A binder for this site has to cover exposed nonpolar side chains while satisfying the charged groups and backbone atoms scattered among them, all across a patchwork of strands, loops and helices. The target is an S1 motif domain-containing protein from Acetobacteraceae, and the binder is an 84-residue helical miniprotein.

Target sequence: MRASSRSPDLFRVTVLGMRPSPQRDQGFAEYRDAERRAKEDTRRTICAHDIYLGTRLVATVTASSFAGKISVDMTAFGSRFA

Starting binder: MDEEEELAERMLRISEIIREDEELRELYLKVWRSVNNALKEAKEKYGPSEDGYDDFMEVRRKIIREQAESLEEILEEYRKKKAA

Predicted complex (target, then binder):
């Protein structure tokens, strides 16, 4: 049973559609590190990936092709971390 | 595990299965291009302000559901071809 988080929220990367989970998803203290991981995962799979801080969506990362351009689309909330 | 997470896992699994099949990769990319365009449109409409966050997330859920249906059709075709 988990009552609440006492640690600060971390950035986490999930495939589009999955909610972030502290038990499953690696946490990053710095947005830049989460962004790098999300770009790597998106380039490898083509699947869009979300970056969350806690449960709040920060950005979505997309790819145009398997070897193509990676785009990062930040939410209004997430723009504070750019 | 809820329905949305199950669909997301299937999407990731499809990307792994189709790497070796150039025809299925092209179909997969077309679906993802459509999804990415829809996500950009939703961001432009709802994403500029924090007030639109809940609406934005709801539209994203609908886009993801529609995409998963398209990808499952592709996966079904793949399975039929490999079984033949």
């Amino acid at each position: 049973m988990r009552a609440s988080s006492r640690s600060p929220d971390l950035f986490r990367v999930t495939v589009l559609g999955m909610r972030p989970s502290p038990q499953r998803d690696q946490g990053f203290a710095e947005y830049r590190d989460a962004e790098r991981r999300a770009k790597e995962d998106t380039r490898r799979t083509i699947c869009a990936h979300d970056i969350y801080l806690g449960t709040r969506l920060v950005a979505t990362v997309t790819a145009s092709s398997f070897a193509g351009k990676i785009s990062v689309d930040m939410t209004a909330f997430g723009s504070r971390f750019a | 595990m809820d329905e949305e997470e199950e669909l997301a896992e299937r999407m990731l699994r499809i990307s792994e299965i189709i790497r070796e099949d150039e025809e299925l990769r092209e179909l997969y990319l077309k679906v993802w291009r459509s999804v990415n365009n829809a996500l950009k449109e939703a961001k432009e409409k709802y994403g500029p302000s924090e007030d639109g966050y809940d609406d934005f997330m709801e539209v994203r859920r609908k886009i993801i559901r529609e995409q998963a249906e398209s990808l499952e059709e592709i996966l079904e075709e793949y399975r039929k071809k490999k079984a033949a």

All structures and changes in binding described here are computed, not measured. Each round mutates the parent sequence, the best design so far. Mutated positions belong to the binder, and the residues they contact belong to the target.

## Round 1: position 57

Tyrosine goes in place of Met57, which lies against the target's Leu57 from helix 3. Once it is introduced, the design becomes a weaker binder in the prediction. No reliable pose emerges; a rigid ring may fit poorly where a flexible chain sat.

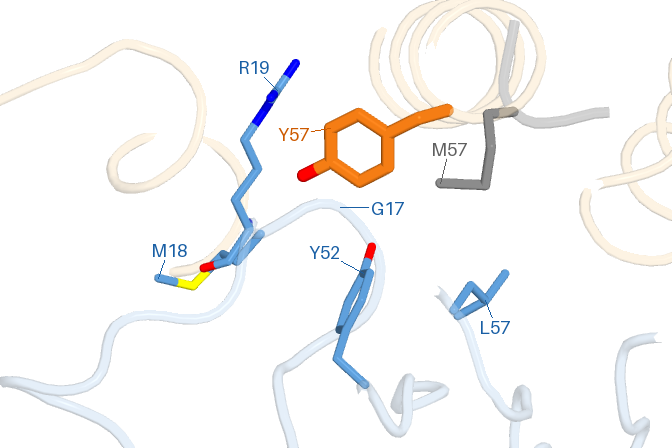
Tyrosine (orange) in place of Met57 (gray), with target residues including Arg19, Tyr52 and Leu57 in blue. Each close-up shows one of several predicted models, with close polar atoms joined by dashes; only those that persist from model to model count as bonds in the text.

## Round 2: position 9

Aspartate goes in place of Glu9, a helix 1 residue resting on Met18. Predicted affinity, with the parent as reference, is maintained. The shorter side chain only grazes Met18, suggesting that this contact contributes little.

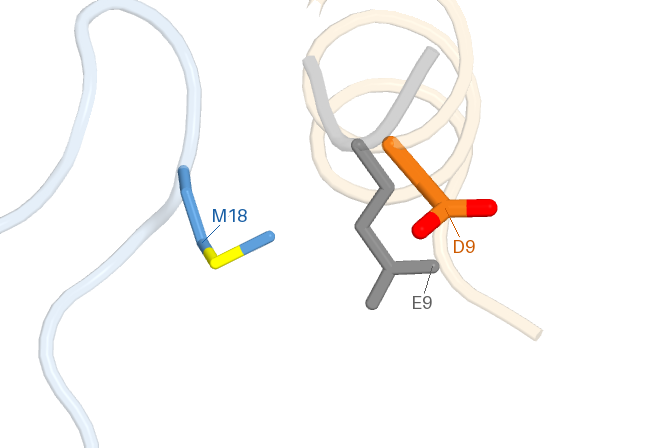
Aspartate in place of Glu9, with target Met18.

## Round 3: position 39

Asparagine goes in place of Leu39, which meets Leu16 from helix 2. The computed annotation is strongly affinity-reducing. The variant cannot be placed with confidence, perhaps because a polar amide sheds water here without finding a hydrogen-bond partner.

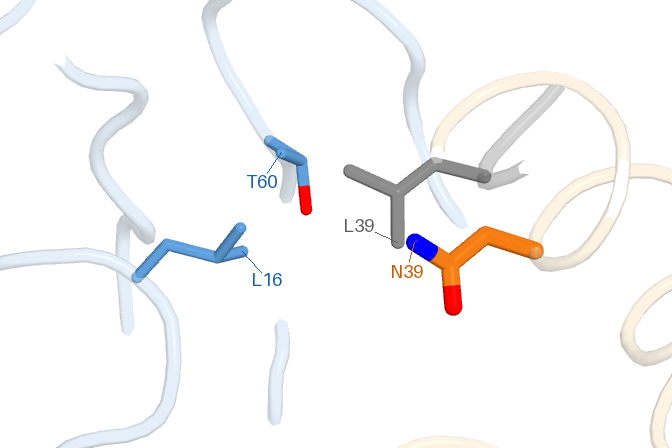
Asparagine in place of Leu39, with target Leu16 and Thr60.

## Round 4: positions 53 and 64

Helix 3 takes leucine in place of Tyr53 and valine in place of Ile64. Tyr53 covers Arg56 and Leu57 and hydrogen-bonds to the Leu57 backbone, while Ile64 touches Leu16. The variant probably binds worse, according to the model, and has no dependable pose. Both side chains shrink, so either could be responsible.

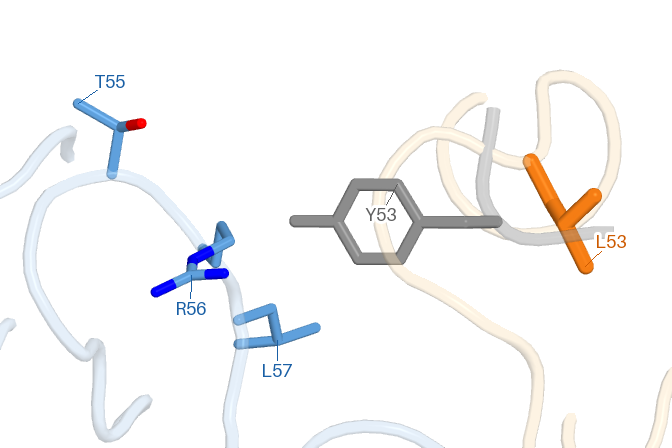
Leucine in place of Tyr53, with target Thr55, Arg56 and Leu57.

## Round 5: position 8

Arginine goes in place of Ala8, which sits against Met18. With this mutation, the design is predicted to be neither tighter nor weaker. Arg8 keeps the contact and the binder's Glu4 joins it, while the binder's Arg19 moves away from the like-charged target Arg44. There appears to be room for a long side chain, but no reward.

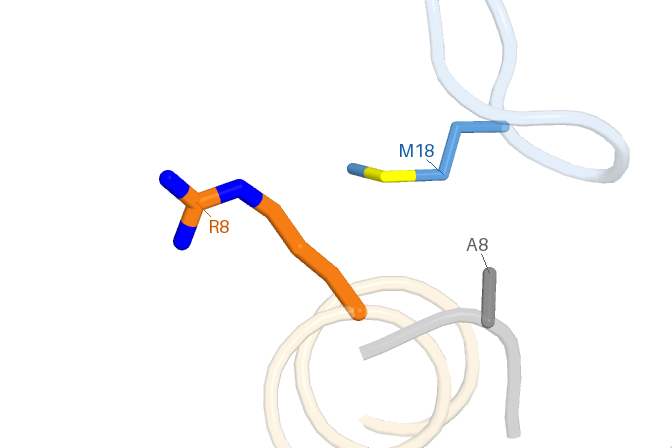
Arginine in place of Ala8 beside target Met18, with the old binder laid onto the new pose.

## Round 6: positions 15 and 60

Leucine goes in place of Ser15, which touches Thr45, and glutamine in place of Arg60. From helix 3, Arg60 forms a salt bridge with Asp50, lies along Leu57 and hydrogen-bonds to Thr60. Computed affinity falls sharply relative to the parent, and no trustworthy pose remains. Losing the salt bridge is a plausible cause, though crowding at position 15 could contribute.

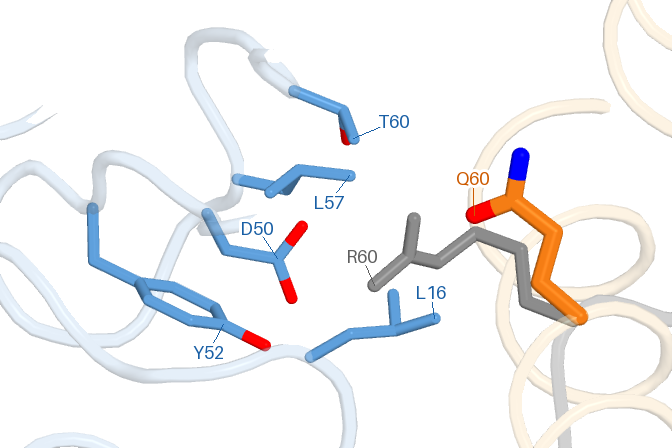
Glutamine in place of Arg60, overlaid on the parent's pose, with target Asp50, Leu57 and Thr60.

## Round 7: position 29

Methionine goes in place of Leu29, which faces Ile46, Ser65 and Phe66 from helix 2. The predicted annotation is affinity-neutral. Met29 reaches the same residues, so one nonpolar chain seems to serve as well as the other.

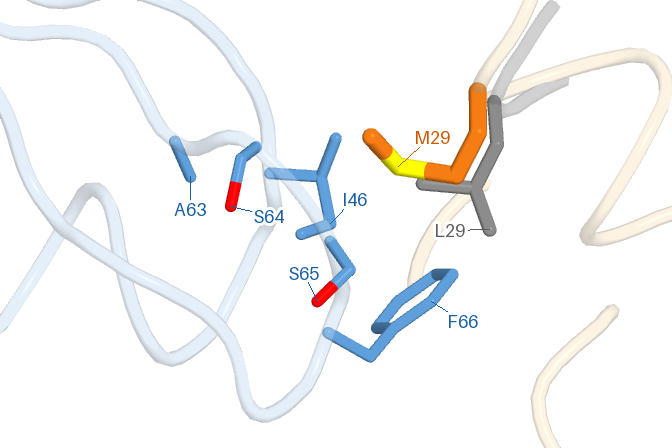
Methionine in place of Leu29, with target Ile46, Ser65 and Phe66.

## Round 8: positions 40 and 60

Arginine goes in place of Lys40, which only brushes Asp73, and tryptophan in place of Arg60, the partner of Asp50, Leu57 and Thr60. The model indicates that this variant probably binds far worse, and its placement is uncertain. The bulky, uncharged indole is the likelier cause, but the mutations are not separated.

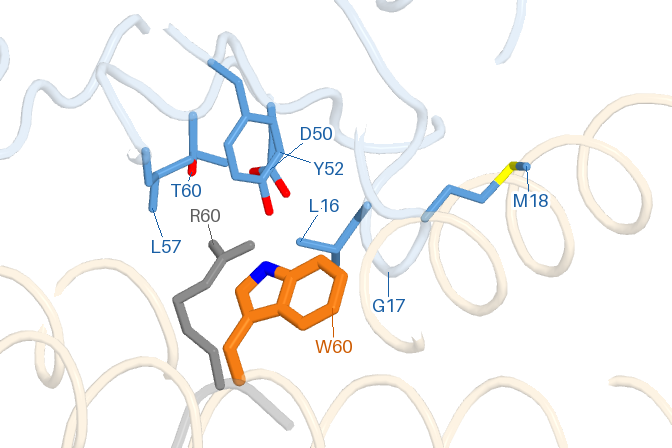
Tryptophan in place of Arg60, overlaid on the parent's pose, with target Leu16, Asp50, Leu57 and Thr60.

## Round 9: positions 11 and 48

Glutamine goes in place of Met11, which skims Leu16 and Cys47, and lysine in place of Pro48, a loop residue just reaching Ala76. Once both are introduced, the design becomes a tighter binder in the prediction, and it is the new parent.

Gln11 rests on Val15 and hydrogen-bonds to the Leu16 backbone, while Lys48 remains marginal. The binder's Glu4 gains a salt bridge with target Arg19, although helix 2 loses some packing on Ile46 and Asp73. The backbone bond is an attractive explanation, but neither mutation is tested alone.

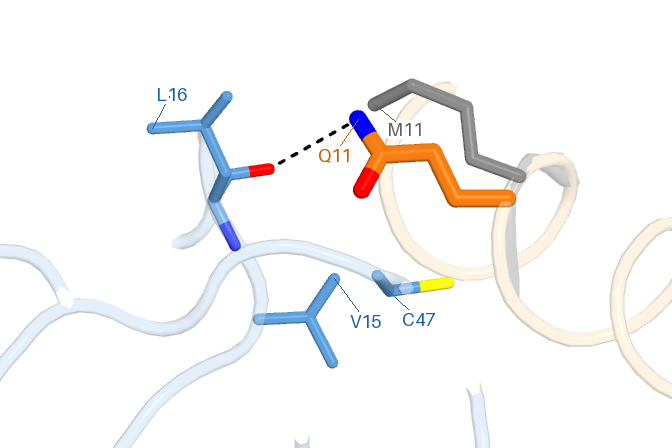
Glutamine in place of Met11, with target Val15, Leu16 and Cys47.

## Round 10: position 60

Methionine goes in place of Arg60, which still engages Asp50, Leu57 and Thr60. Predicted affinity drops steeply against the parent, with no convincing pose. This single mutation keeps a long chain but removes the guanidinium group, implying that its charge and hydrogen bonding matter.

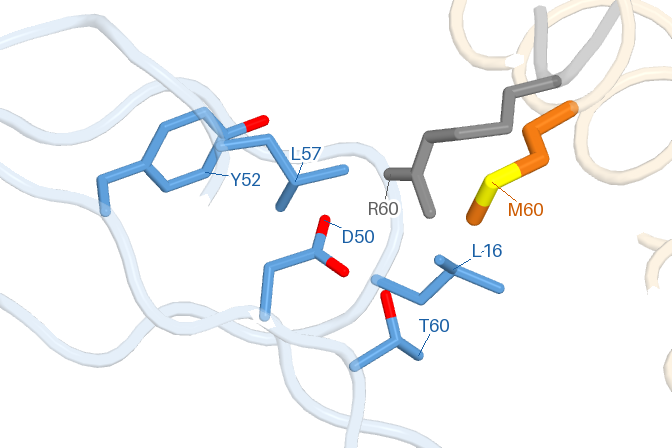
Methionine in place of Arg60, overlaid on the parent's pose, with target Asp50, Leu57 and Thr60.

## Round 11: positions 5 and 60

Isoleucine goes in place of Glu5, which touches Met18 and pairs with Arg24, and asparagine in place of Arg60, the partner of Asp50. The computed annotation is strongly affinity-reducing. No pose is reliable. Losing Arg60 could suffice, which leaves the effect of Ile5 unknown.

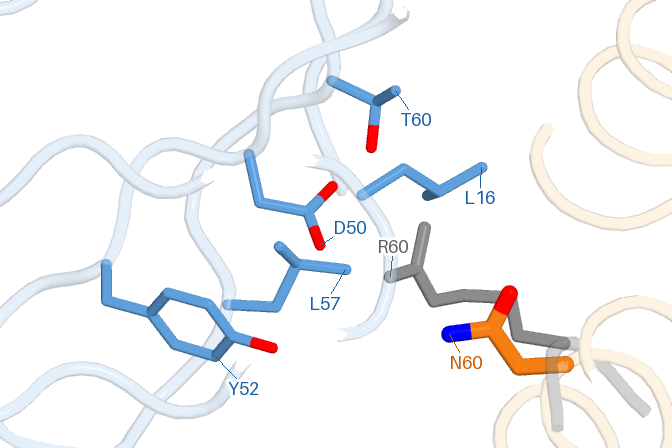
Asparagine in place of Arg60, overlaid on the parent's pose, with target Asp50, Leu57 and Thr60.

## Round 12: position 36

Methionine goes in place of Asn36, which meets Thr62 from helix 2. The variant is predicted to bind about equally, probably. Met36 keeps that contact and the binder's Trp32 also reaches Thr62, so the amide seems dispensable.

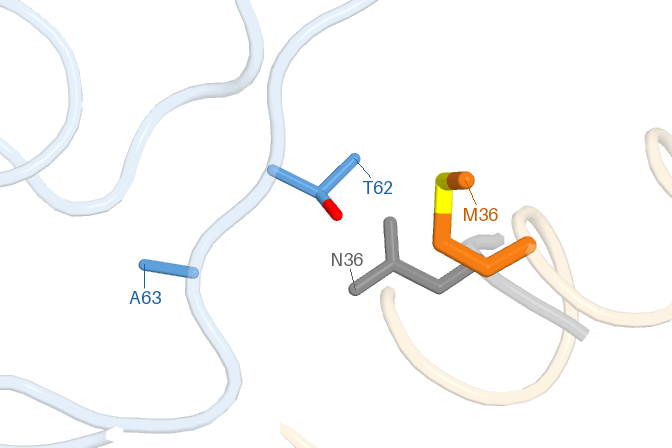
Methionine in place of Asn36, with target Thr62 and Ala63.

## Round 13: positions 19 and 53

Lysine goes in place of the binder's Arg19, now hydrogen-bonded to the Arg44 backbone, and leucine in place of Tyr53, which engages Arg56 and Leu57. With both introduced, the design becomes a weaker binder in the model. Neither new residue holds a lasting contact. The shared mutation with round 4 points toward the loss of Tyr53, without isolating it.

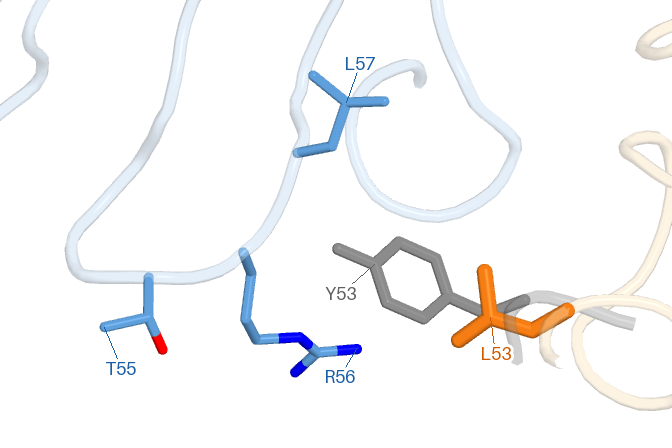
Leucine in place of Tyr53, with target Thr55, Arg56 and Leu57.

## Round 14: positions 25 and 50

Leucine goes in place of Arg25, which lies on Phe66, and isoleucine in place of Glu50, which touches Ala76 and Phe77 and pairs with Arg80. Computed affinity holds at about the parent's level. Leu25 keeps Phe66 and Ile50 keeps Phe77. The lost salt bridge may be worth little, or the nonpolar replacements may compensate.

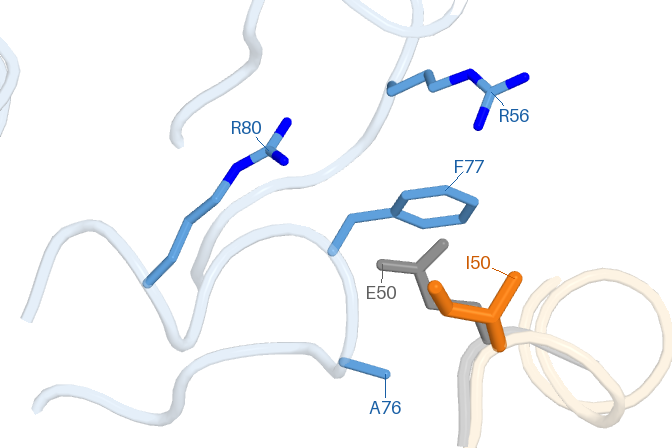
Isoleucine in place of Glu50, with target Ala76, Phe77 and Arg80.

## Round 15: position 29

Histidine goes in place of Leu29, which in this parent only grazes Ile46, Ser64 and Ser65. The predicted annotation is affinity-neutral. His29 settles against Ser65 and Phe66, while the binder's Leu12 loses Val15. A polar ring appears tolerated, though it gains no hydrogen bond.

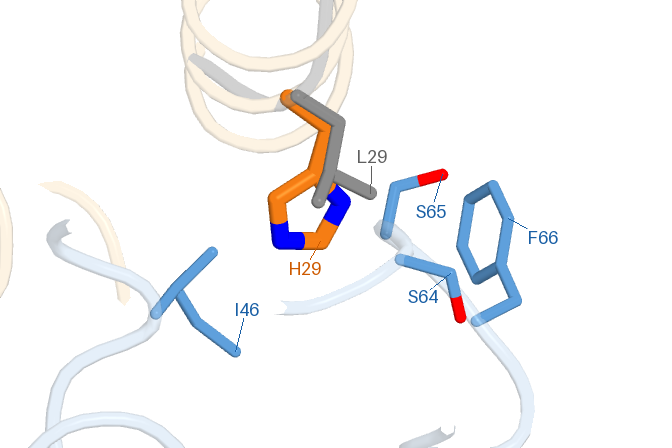
Histidine in place of Leu29, with target Ile46, Ser64, Ser65 and Phe66.

## Round 16: positions 25 and 39

Lysine goes in place of Arg25, the neighbour of Phe66, and phenylalanine in place of Leu39, which has no persistent contact in this parent. The variant probably binds about equally, by the model's estimate. Lys25 stays on Phe66, and Phe39 reaches Leu16 and Thr60. Taken with round 3, this suggests that nonpolar character matters more than exact shape at position 39.

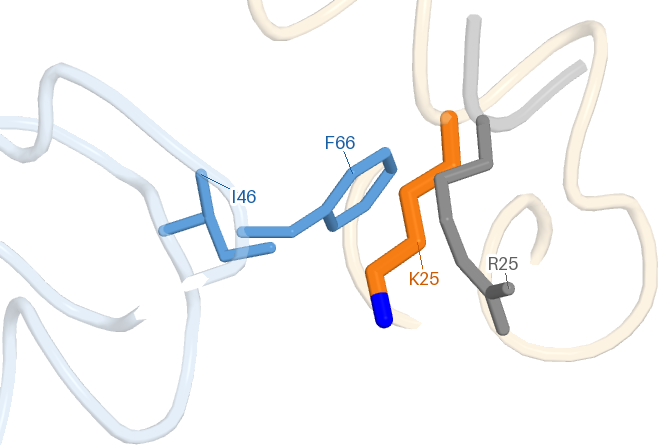
Lysine in place of Arg25, with target Ile46 and Phe66.

## Round 17: position 57

Tyrosine goes in place of Met57, which still rests on Leu57 in the current parent. Once it is introduced, the design becomes a weaker binder in the prediction. Tyr57 leaves Leu57 and only skims Arg19 and Tyr52. The binder's Phe56 takes up the Leu57 contact, apparently without making up for the ring's poor fit.

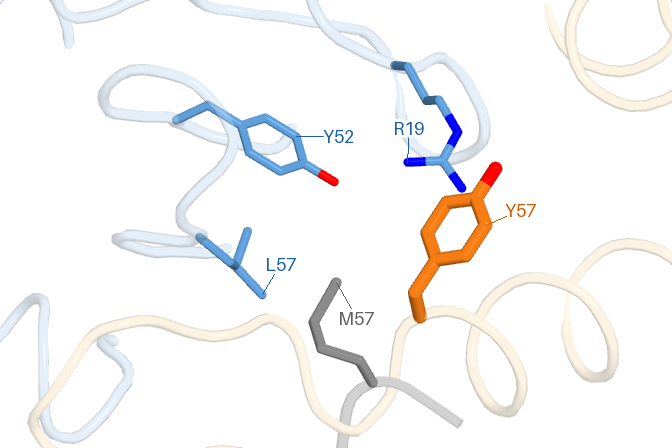
Tyrosine in place of Met57, with target Arg19, Tyr52 and Leu57.

## Round 18: position 29

Glutamine goes in place of Leu29, which lightly touches Ile46, Ser64 and Ser65. Predicted affinity increases greatly over the parent, and this variant becomes the parent sequence.

Gln29 fits against Ile46, Ser65 and Phe66 and hydrogen-bonds to the Phe66 backbone. Methionine and histidine offered packing without that bond, so it is the likely advantage. Contacts also shift at the binder's N-terminus, where Asp2 and Glu5 take over from Glu4 in pairing with target Arg19.

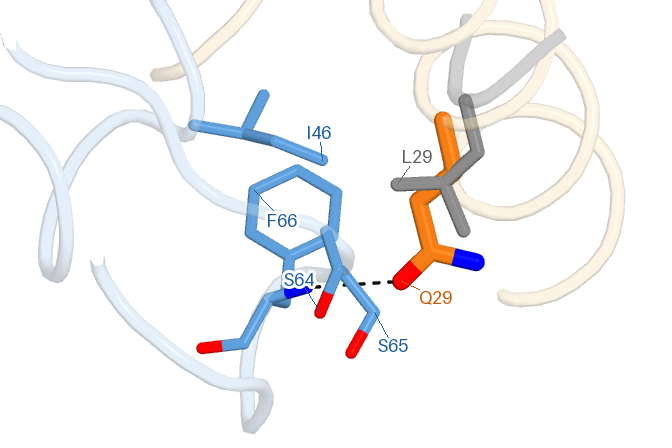
Glutamine in place of Leu29, with target Ile46, Ser64, Ser65 and Phe66.

## Round 19: positions 15 and 40

Glycine goes in place of Ser15, which now both touches Thr45 and hydrogen-bonds to its backbone, and arginine in place of Lys40, which has no stable contact. The computed annotation is strongly affinity-reducing. Neither new residue engages the target steadily, and the binder's Tyr28 and Arg33 lose Cys47 and the Ser64 backbone, respectively. Glycine removes a hydroxyl and may loosen helix 1, but Arg40 cannot be excluded as a cause.

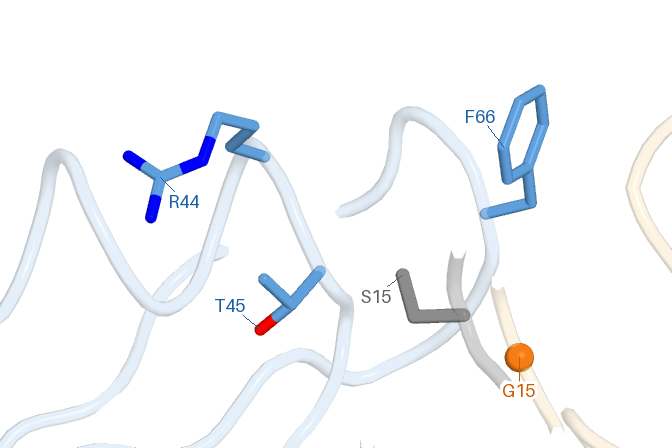
Glycine in place of Ser15, with target Arg44, Thr45 and Phe66.

## What the target wants

The best design is that of round 18, carrying glutamine in place of Met11, lysine in place of Pro48 and glutamine in place of Leu29. It is predicted to bind far better than the starting binder, with a confidently modelled interface.

Final binder: MDEEEELAERQLRISEIIREDEELRELYQKVWRSVNNALKEAKEKYGKSEDGYDDFMEVRRKIIREQAESLEEILEEYRKKKAA

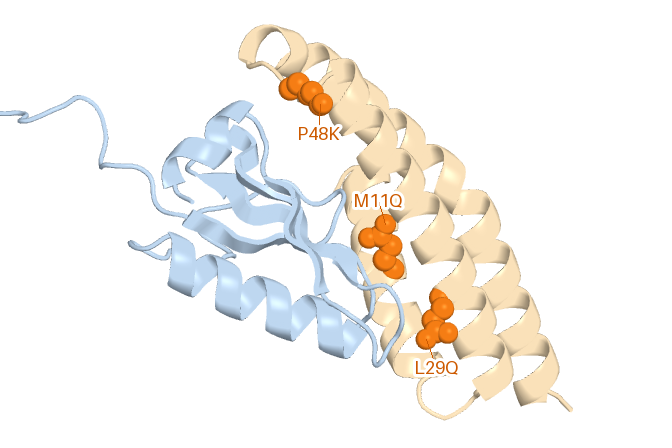
The final complex, with the target pale blue, the binder pale orange and side chains that differ from the start as orange spheres.

The predictions favor polar side chains that reach the target's backbone. Gln29, bonded to Phe66, is the clearest case. Gln11, Ser15 and Tyr53 are supported only by paired mutations, and the Gln11 bond does not persist in the final model. The binder's Arg60 should stay opposite target Asp50, since every variant lacking it has much lower predicted affinity.

Around these, the models favor nonpolar packing: leucine or phenylalanine at position 39 near target Leu16, and flexible Met57 on target Leu57. The binder's Trp32 spans target Leu16, Ile46, Cys47 and Ala48 but is never varied. Binder positions 8, 9, 25, 36 and 50 tolerate the replacements tried. The changes to avoid, on these predictions, are removing Arg60, asparagine at position 39, tyrosine at position 57 and, less certainly, giving up Ser15 or Tyr53.